Interviewer: The target is a helix-turn-helix protein from Sphingobacteriaceae: MEDLLNVKTKNVAGNIRKIREYRDYTQDYLAAKLKISQNAYSKIELGYSKLTVDRLFQIAAILEVQVTHFLTMNHNDLIKIIAEDENRQAKAV
The starting nanobody, numbered sequentially rather than by an antibody scheme, is: QVQLVETGGGLVQPGGSLKLSCAASGSKYIPNLMGWYRQAPGKQRELVATMNSYGQFISEDSVKGRFTISRDNAKNTVYLQMNSLKPEDTAVYYCNAVLSRGGMREYWGQGTQVTVSS

Co-folded model of the target and the binder:
């Protein structure tokens, strides 16, 4: 049986990558906002480096994802919620 | 086309306050991120603070506790309240907006000068 914490950590890293790609942001863009190198950012998305809580909240702010959804949902369901939120946030004409 | 118009810059004494405003026009959607960068002479442009449409934000360590970012999504406007200003805060402050729908687009204002000097 695989360690639950390892599974959740890799799922969060994968969610980060998929949501960044959905928003069409580059890794360089994320790295610049976080003031780290692109190589250091790439390791976050691959699950090779540990995330601090502060870093996770910073990434969630950039990607416009609620941290609770980010930690608990798979990326397909998360993208559906983001798309629904975008529809609700469209400006009235 | 999205246009960004900054206001609120100027000359102020050390310890003083300014409030920057930036209104976005021409966008069908609320920008994903709106925020402020600054560039001092001879230095690279750096992020000061940015806020998403939910009110989550990031700010630079050097301005934490002194600068407060806020947004009014109904007006497509971002603000930067700058308190306890220091000479090191002297820079051109640029409004920035990011939209991700239909491909990432990034927009910049013309900049507003902030000068902190005795």
């Amino acid at each position: 049986m695989e360690d639950l914490l390892n599974v959740k950590t890799k799922n969060v890293a994968g969610n980060i990558r998929k949501i960044r790609e959905y928003r069409d942001y580059t890794q360089d863009y994320l790295a610049a906002k976080l003031k780290i190198s692109q190589n250091a950012y790439s390791k976050i998305e691959l699950g090779y480096s540990k995330l601090t809580v502060d870093r996770l909240f910073q990434i969630a702010a950039i990607l416009e994802v609620q941290v609770t959804h980010f930690l608990t949902m798979n990326h397909n369901d998360l993208i559906k919620i983001i798309a629904e939120d975008e529809n609700r946030q469209a400006k009235a004409v | 086309q999205v246009q960004l118009v900054e206001t609120g810059g100027g000359l102020v004494q050390p310890g003083g306050s300014l409030k920057l405003s930036c209104a976005a026009s021409g966008s069908k959607y609320i920008p994903n991120l709106m925020g402020w960068y600054r560039q001092a002479p001879g230095k690279q442009r750096e992020l000061v603070a940015t806020m998403n449409s939910y009110g989550q934000f990031i700010s630079e360590d050097s301005v934490k506790g002194r600068f407060t970012i806020s947004r009014d999504n109904a007006k497509n406007t971002v603000y930067l309240q700058m308190n306890s200003l220091k000479p090191e805060d002297t820079a051109v402050y640029y409004c920035n907006a990011v939209l991700s729908r239909g491909g990432m687009r990034e927009y910049w204002g013309q900049g507003t000068q902030v000068t902190v000097s005795s």
How does it sit?

Designer: Its CDR1 and CDR2 gather around target E64, CDR3 lies across target R23, D24, Y25 and Y29, and the framework meets target K33 and K35. All structures and effects on binding here come from prediction, not from laboratory tests.

Interviewer: What does P31->F do in CDR1?

Designer: The proline has no lasting contact with the target. This variant scores above the start and becomes the running best. The phenylalanine makes no lasting contact either, so the interface doesn't explain the gain.

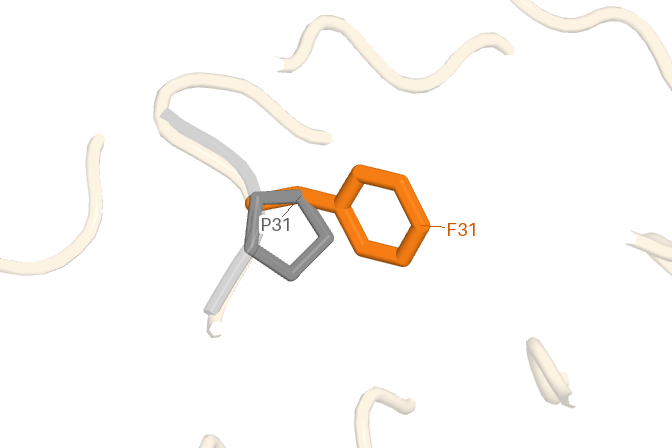
P31->F, with no target residue near enough to draw; close-ups show old side chains in gray, new ones in orange and target residues in blue. Only one of the repeated predictions is pictured each time, with dashes for its possible hydrogen bonds; a bond that most other predictions lack is treated as absent in the text.

Interviewer: And R101->H in CDR3?

Designer: The arginine rests against target E86 and hydrogen-bonds to its backbone. With histidine, the design is expected to be a weaker binder. Those contacts vanish, probably because histidine is shorter and mostly uncharged.

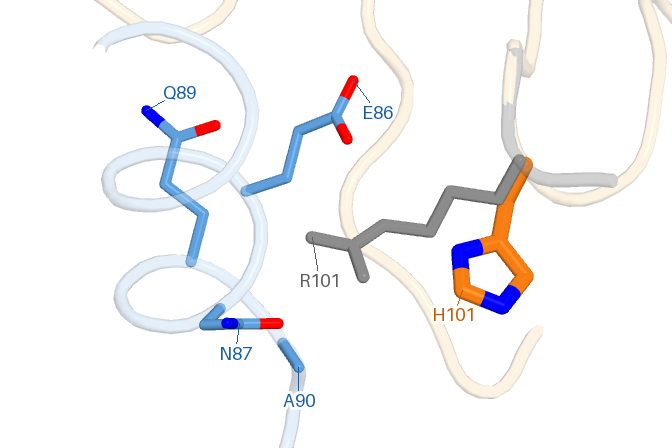
R101->H with target E86, N87, Q89 and A90.

Interviewer: What about the binder's Y29->F?

Designer: This CDR1 tyrosine leans on target A90. The variant scores level with the running best and is set aside. Phenylalanine keeps that contact, suggesting the hydroxyl adds little.

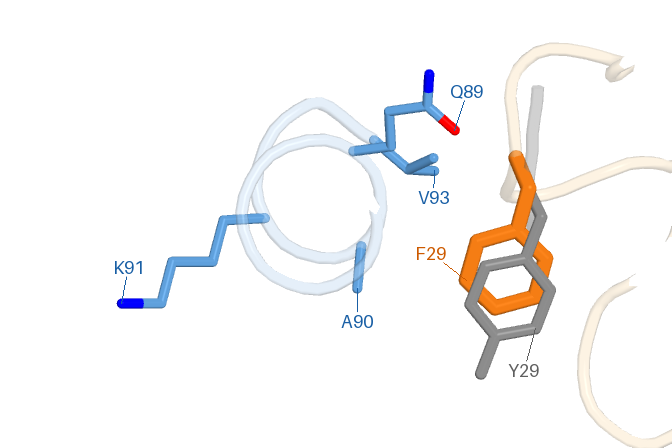
Binder Y29->F with target Q89, A90, K91 and V93.

Interviewer: How do N52->Q and Y54->D fare together in CDR2?

Designer: Binder N52 hydrogen-bonds to the backbone of target A61 and touches target E64. Binder Y54 contacts target E64, D85 and Q89. The pair scores far below the running best, with no reliable placement on the target. A longer amide may not fit, or aspartate may repel the acidic neighbours; this variant can't separate the two.

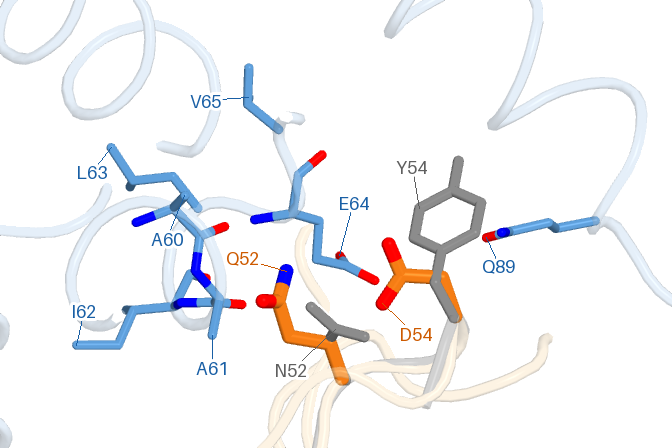
N52->Q and Y54->D, overlaid on the earlier pose, with target A61, I62, E64 and Q89.

Interviewer: What happens with G103->K in CDR3?

Designer: The glycine only grazes target D24. Lysine is expected to give a stronger binder, and joins F31 in the running best. It too only grazes D24. Opposite charges might help, but no salt bridge appears.

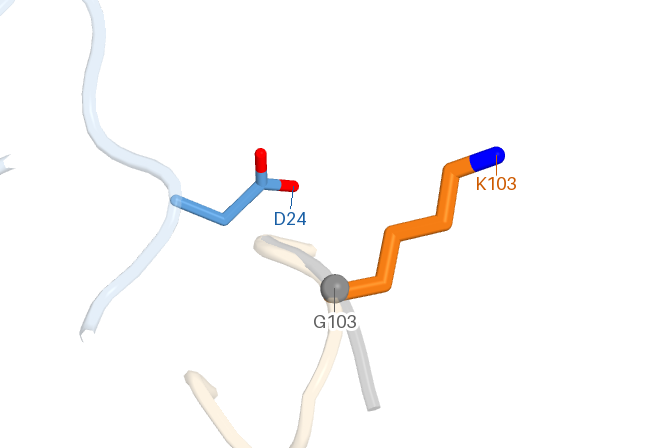
G103->K with target D24.

Interviewer: And S53->R with S100->G?

Designer: In CDR2, S53 hydrogen-bonds to target E64 and Q89. In CDR3, S100 lies against target R23 and Y25, hydrogen-bonding to the R23 backbone. This variant scores below the running best. The new arginine forms salt bridges with target E64 and E86 but nears the positive target R23, while glycine loses most of serine's contact. Either could be the cost.

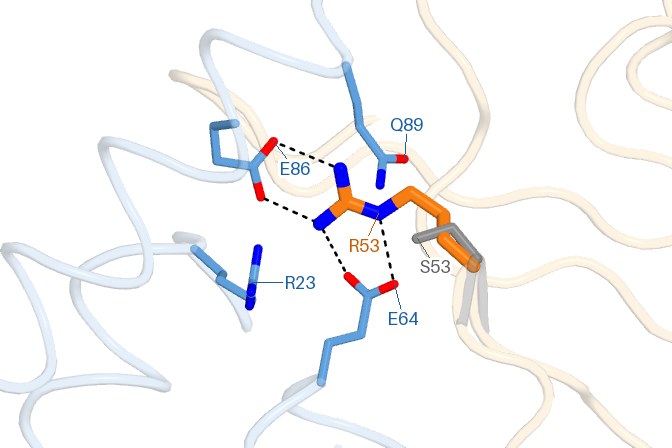
S53->R with target R23, E64, E86 and Q89.

Interviewer: What about T50->S in CDR2?

Designer: The threonine has no consistent partner on the target. Predicted binding is essentially unchanged, so it stays. Serine gains a hydrogen bond to target K33, but binder L33 and E60 lose packing against target K33 and K35, perhaps cancelling the benefit.

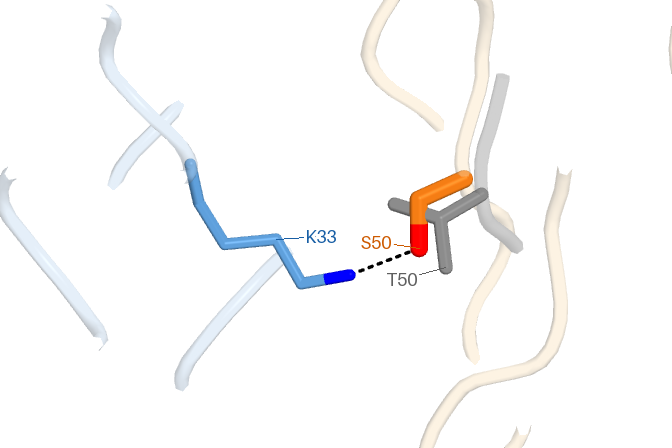
T50->S with target K33.

Interviewer: And I30->L in CDR1?

Designer: The isoleucine touches target V93, at the chain's end. The variant scores about the same and isn't kept. Leucine merely brushes target Q89, so the V93 contact seems dispensable.

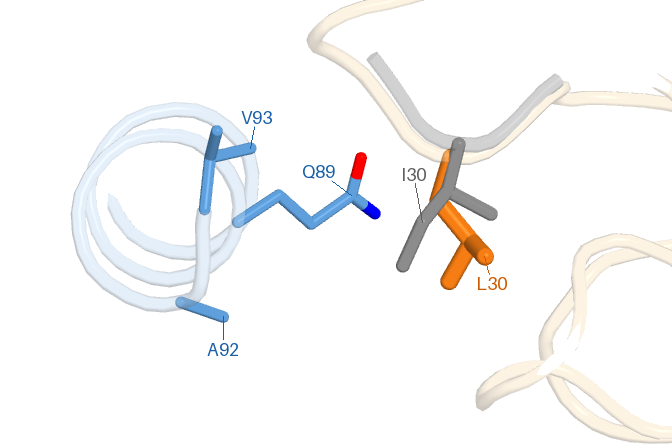
I30->L with target Q89, A92 and V93.

Interviewer: What do N96->M and R101->K do in CDR3?

Designer: Binder N96 just reaches target K33, while R101 holds target E86. Together they give what is expected to be a much weaker binder. Methionine skims target Y29 and K33, lysine hardly meets E86, and binder S100 loses its hydrogen bond to target R23. Lysine may be a poor stand-in for arginine's broad tip, though methionine could share the blame.

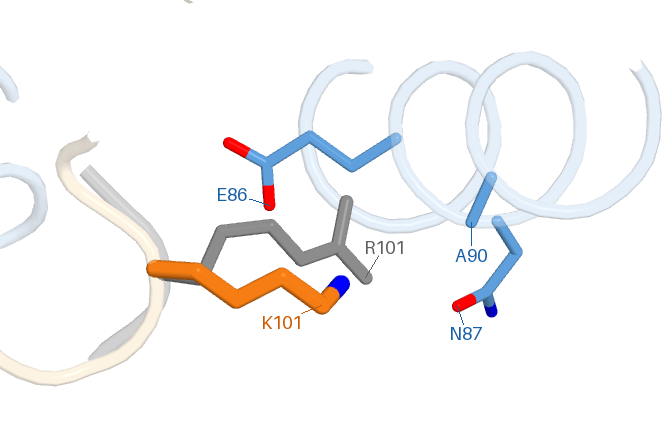
R101->K with target E86, N87 and A90.

Interviewer: How about S53->R with V98->A?

Designer: Binder S53 hydrogen-bonds to target E64 and Q89, and V98, in CDR3, sits against target Y25 and Y29. This combination scores above the running best and replaces it. Arginine again bridges target E64 and E86, still close to R23, and alanine touches only Y29. Binder L33 now also reaches target Y29, and binder K28 pairs backbones with target A92. A smaller residue at 98 may let the surfaces resettle, but neither substitution appears alone, so neither earns sole credit.

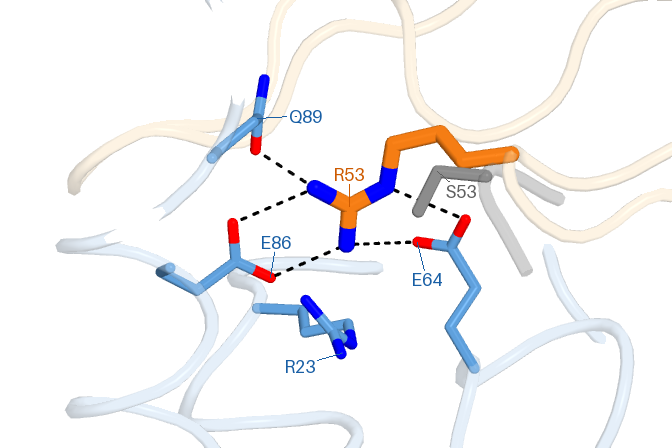
S53->R with target R23, E64, E86 and Q89.

Interviewer: And N32->S with S100->G?

Designer: In CDR1, N32 hydrogen-bonds to target E64, while S100 meets target R23 and Y25. The result scores far below the running best. Both replacements make only glancing contact, and N32's hydrogen bond is gone. Both variants with G100 lose ground, which casts suspicion on glycine without isolating it.

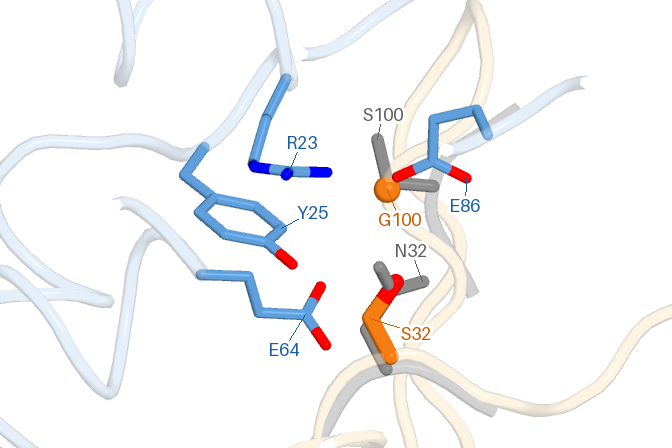
N32->S and S100->G with target R23, Y25, E64 and E86.

Interviewer: What does N52->W do?

Designer: The asparagine bonds to the backbone of target A61, beside E64. Tryptophan is expected to make a far weaker binder, and no dependable pose emerges. Its large ring probably can't fit where the small amide does.

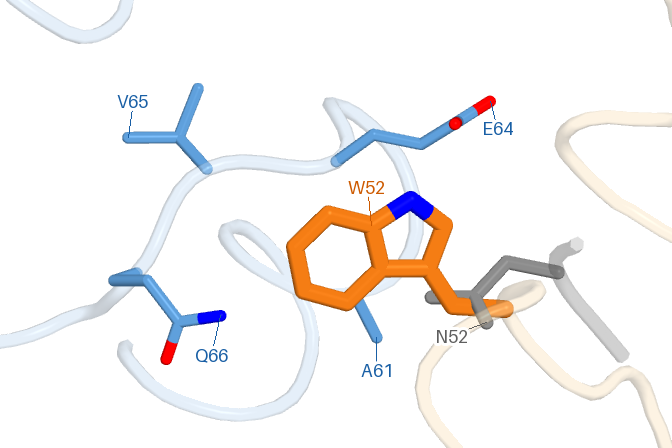
N52->W with target A61, E64, V65 and Q66.

Interviewer: And S100->I with M104->L in CDR3?

Designer: Binder S100 contacts target R23 and Y25. Binder M104 lies over target D24, Y25 and Y29, its backbone hydrogen-bonding to D24. This variant falls far below the running best. Both new residues still pack, but the hydrogen bonds to R23 and D24 disappear, as does binder L33's contact with target Y29 and K33. Branched side chains may displace the loop, though which one matters is unresolved.

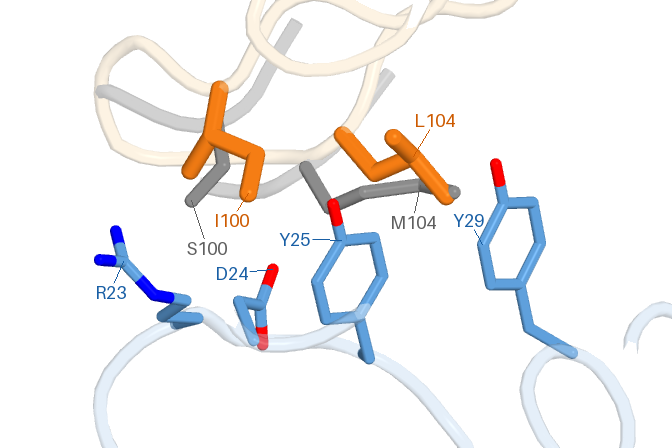
S100->I and M104->L with target R23, D24, Y25 and Y29.

Interviewer: What about Y54->Q?

Designer: In the running best, this tyrosine rests on target E64. The variant scores on a par with it and isn't adopted. Glutamine scarcely reaches E64, so the ring appears to contribute little.

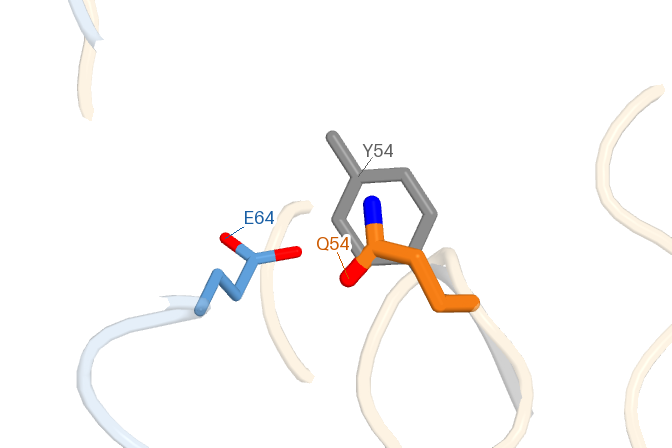
Y54->Q with target E64.

Interviewer: And N52->Q by itself?

Designer: Binder N52 still bonds to target A61 and touches E64. The variant scores far below the running best, with no trustworthy pose. One extra methylene is enough, suggesting a tight geometric fit. This substitution could also account for the earlier drop alongside Y54->D.

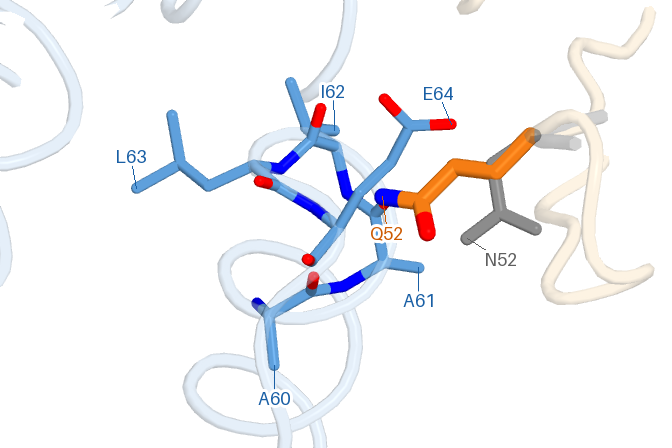
N52->Q, overlaid on the earlier pose, with target A61, I62, L63 and E64.

Interviewer: What happens with S100->A?

Designer: The serine touches target R23 and Y25 and bonds to the R23 backbone. Expected binding hardly moves, and serine stays. Alanine keeps the packing without the hydrogen bond, so a small side chain may matter more than the hydroxyl.

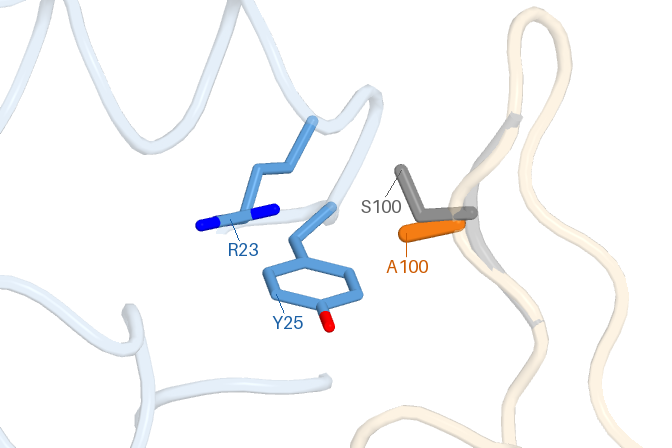
S100->A with target R23 and Y25.

Interviewer: Which design is best overall?

Designer: The one carrying P31->F, S53->R, V98->A and G103->K. It has a confidently modelled interface and is expected to be a much stronger binder than the start: QVQLVETGGGLVQPGGSLKLSCAASGSKYIFNLMGWYRQAPGKQRELVATMNRYGQFISEDSVKGRFTISRDNAKNTVYLQMNSLKPEDTAVYYCNAALSRGKMREYWGQGTQVTVSS

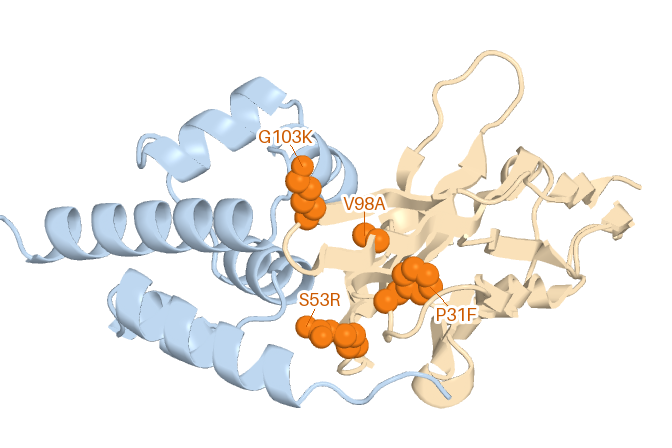
The final complex, with the target pale blue, the binder pale orange and side chains that differ from the start as orange spheres.

Interviewer: What does this target want from a binder?

Designer: Around target A61 and E64, the predictions favor asparagine at binder 52, with N32 bonding to E64 and, alongside A98, R53 bridging E64 and E86. Over target R23, D24, Y25 and Y29, they favor serine or alanine at 100 and retaining M104. Target K33 and K35 are met by polar and acidic binder residues, including Y37, E46 and E60. F31 and K103 are favored for unclear reasons, while binder positions 29, 30, 50 and 54 tolerate the substitutions made singly there.

The predictions argue against larger residues at binder 52 and histidine in place of R101. Less certainly, since they appear only in pairs, avoid S32, M96, G100, I100, K101 and L104 in the binder.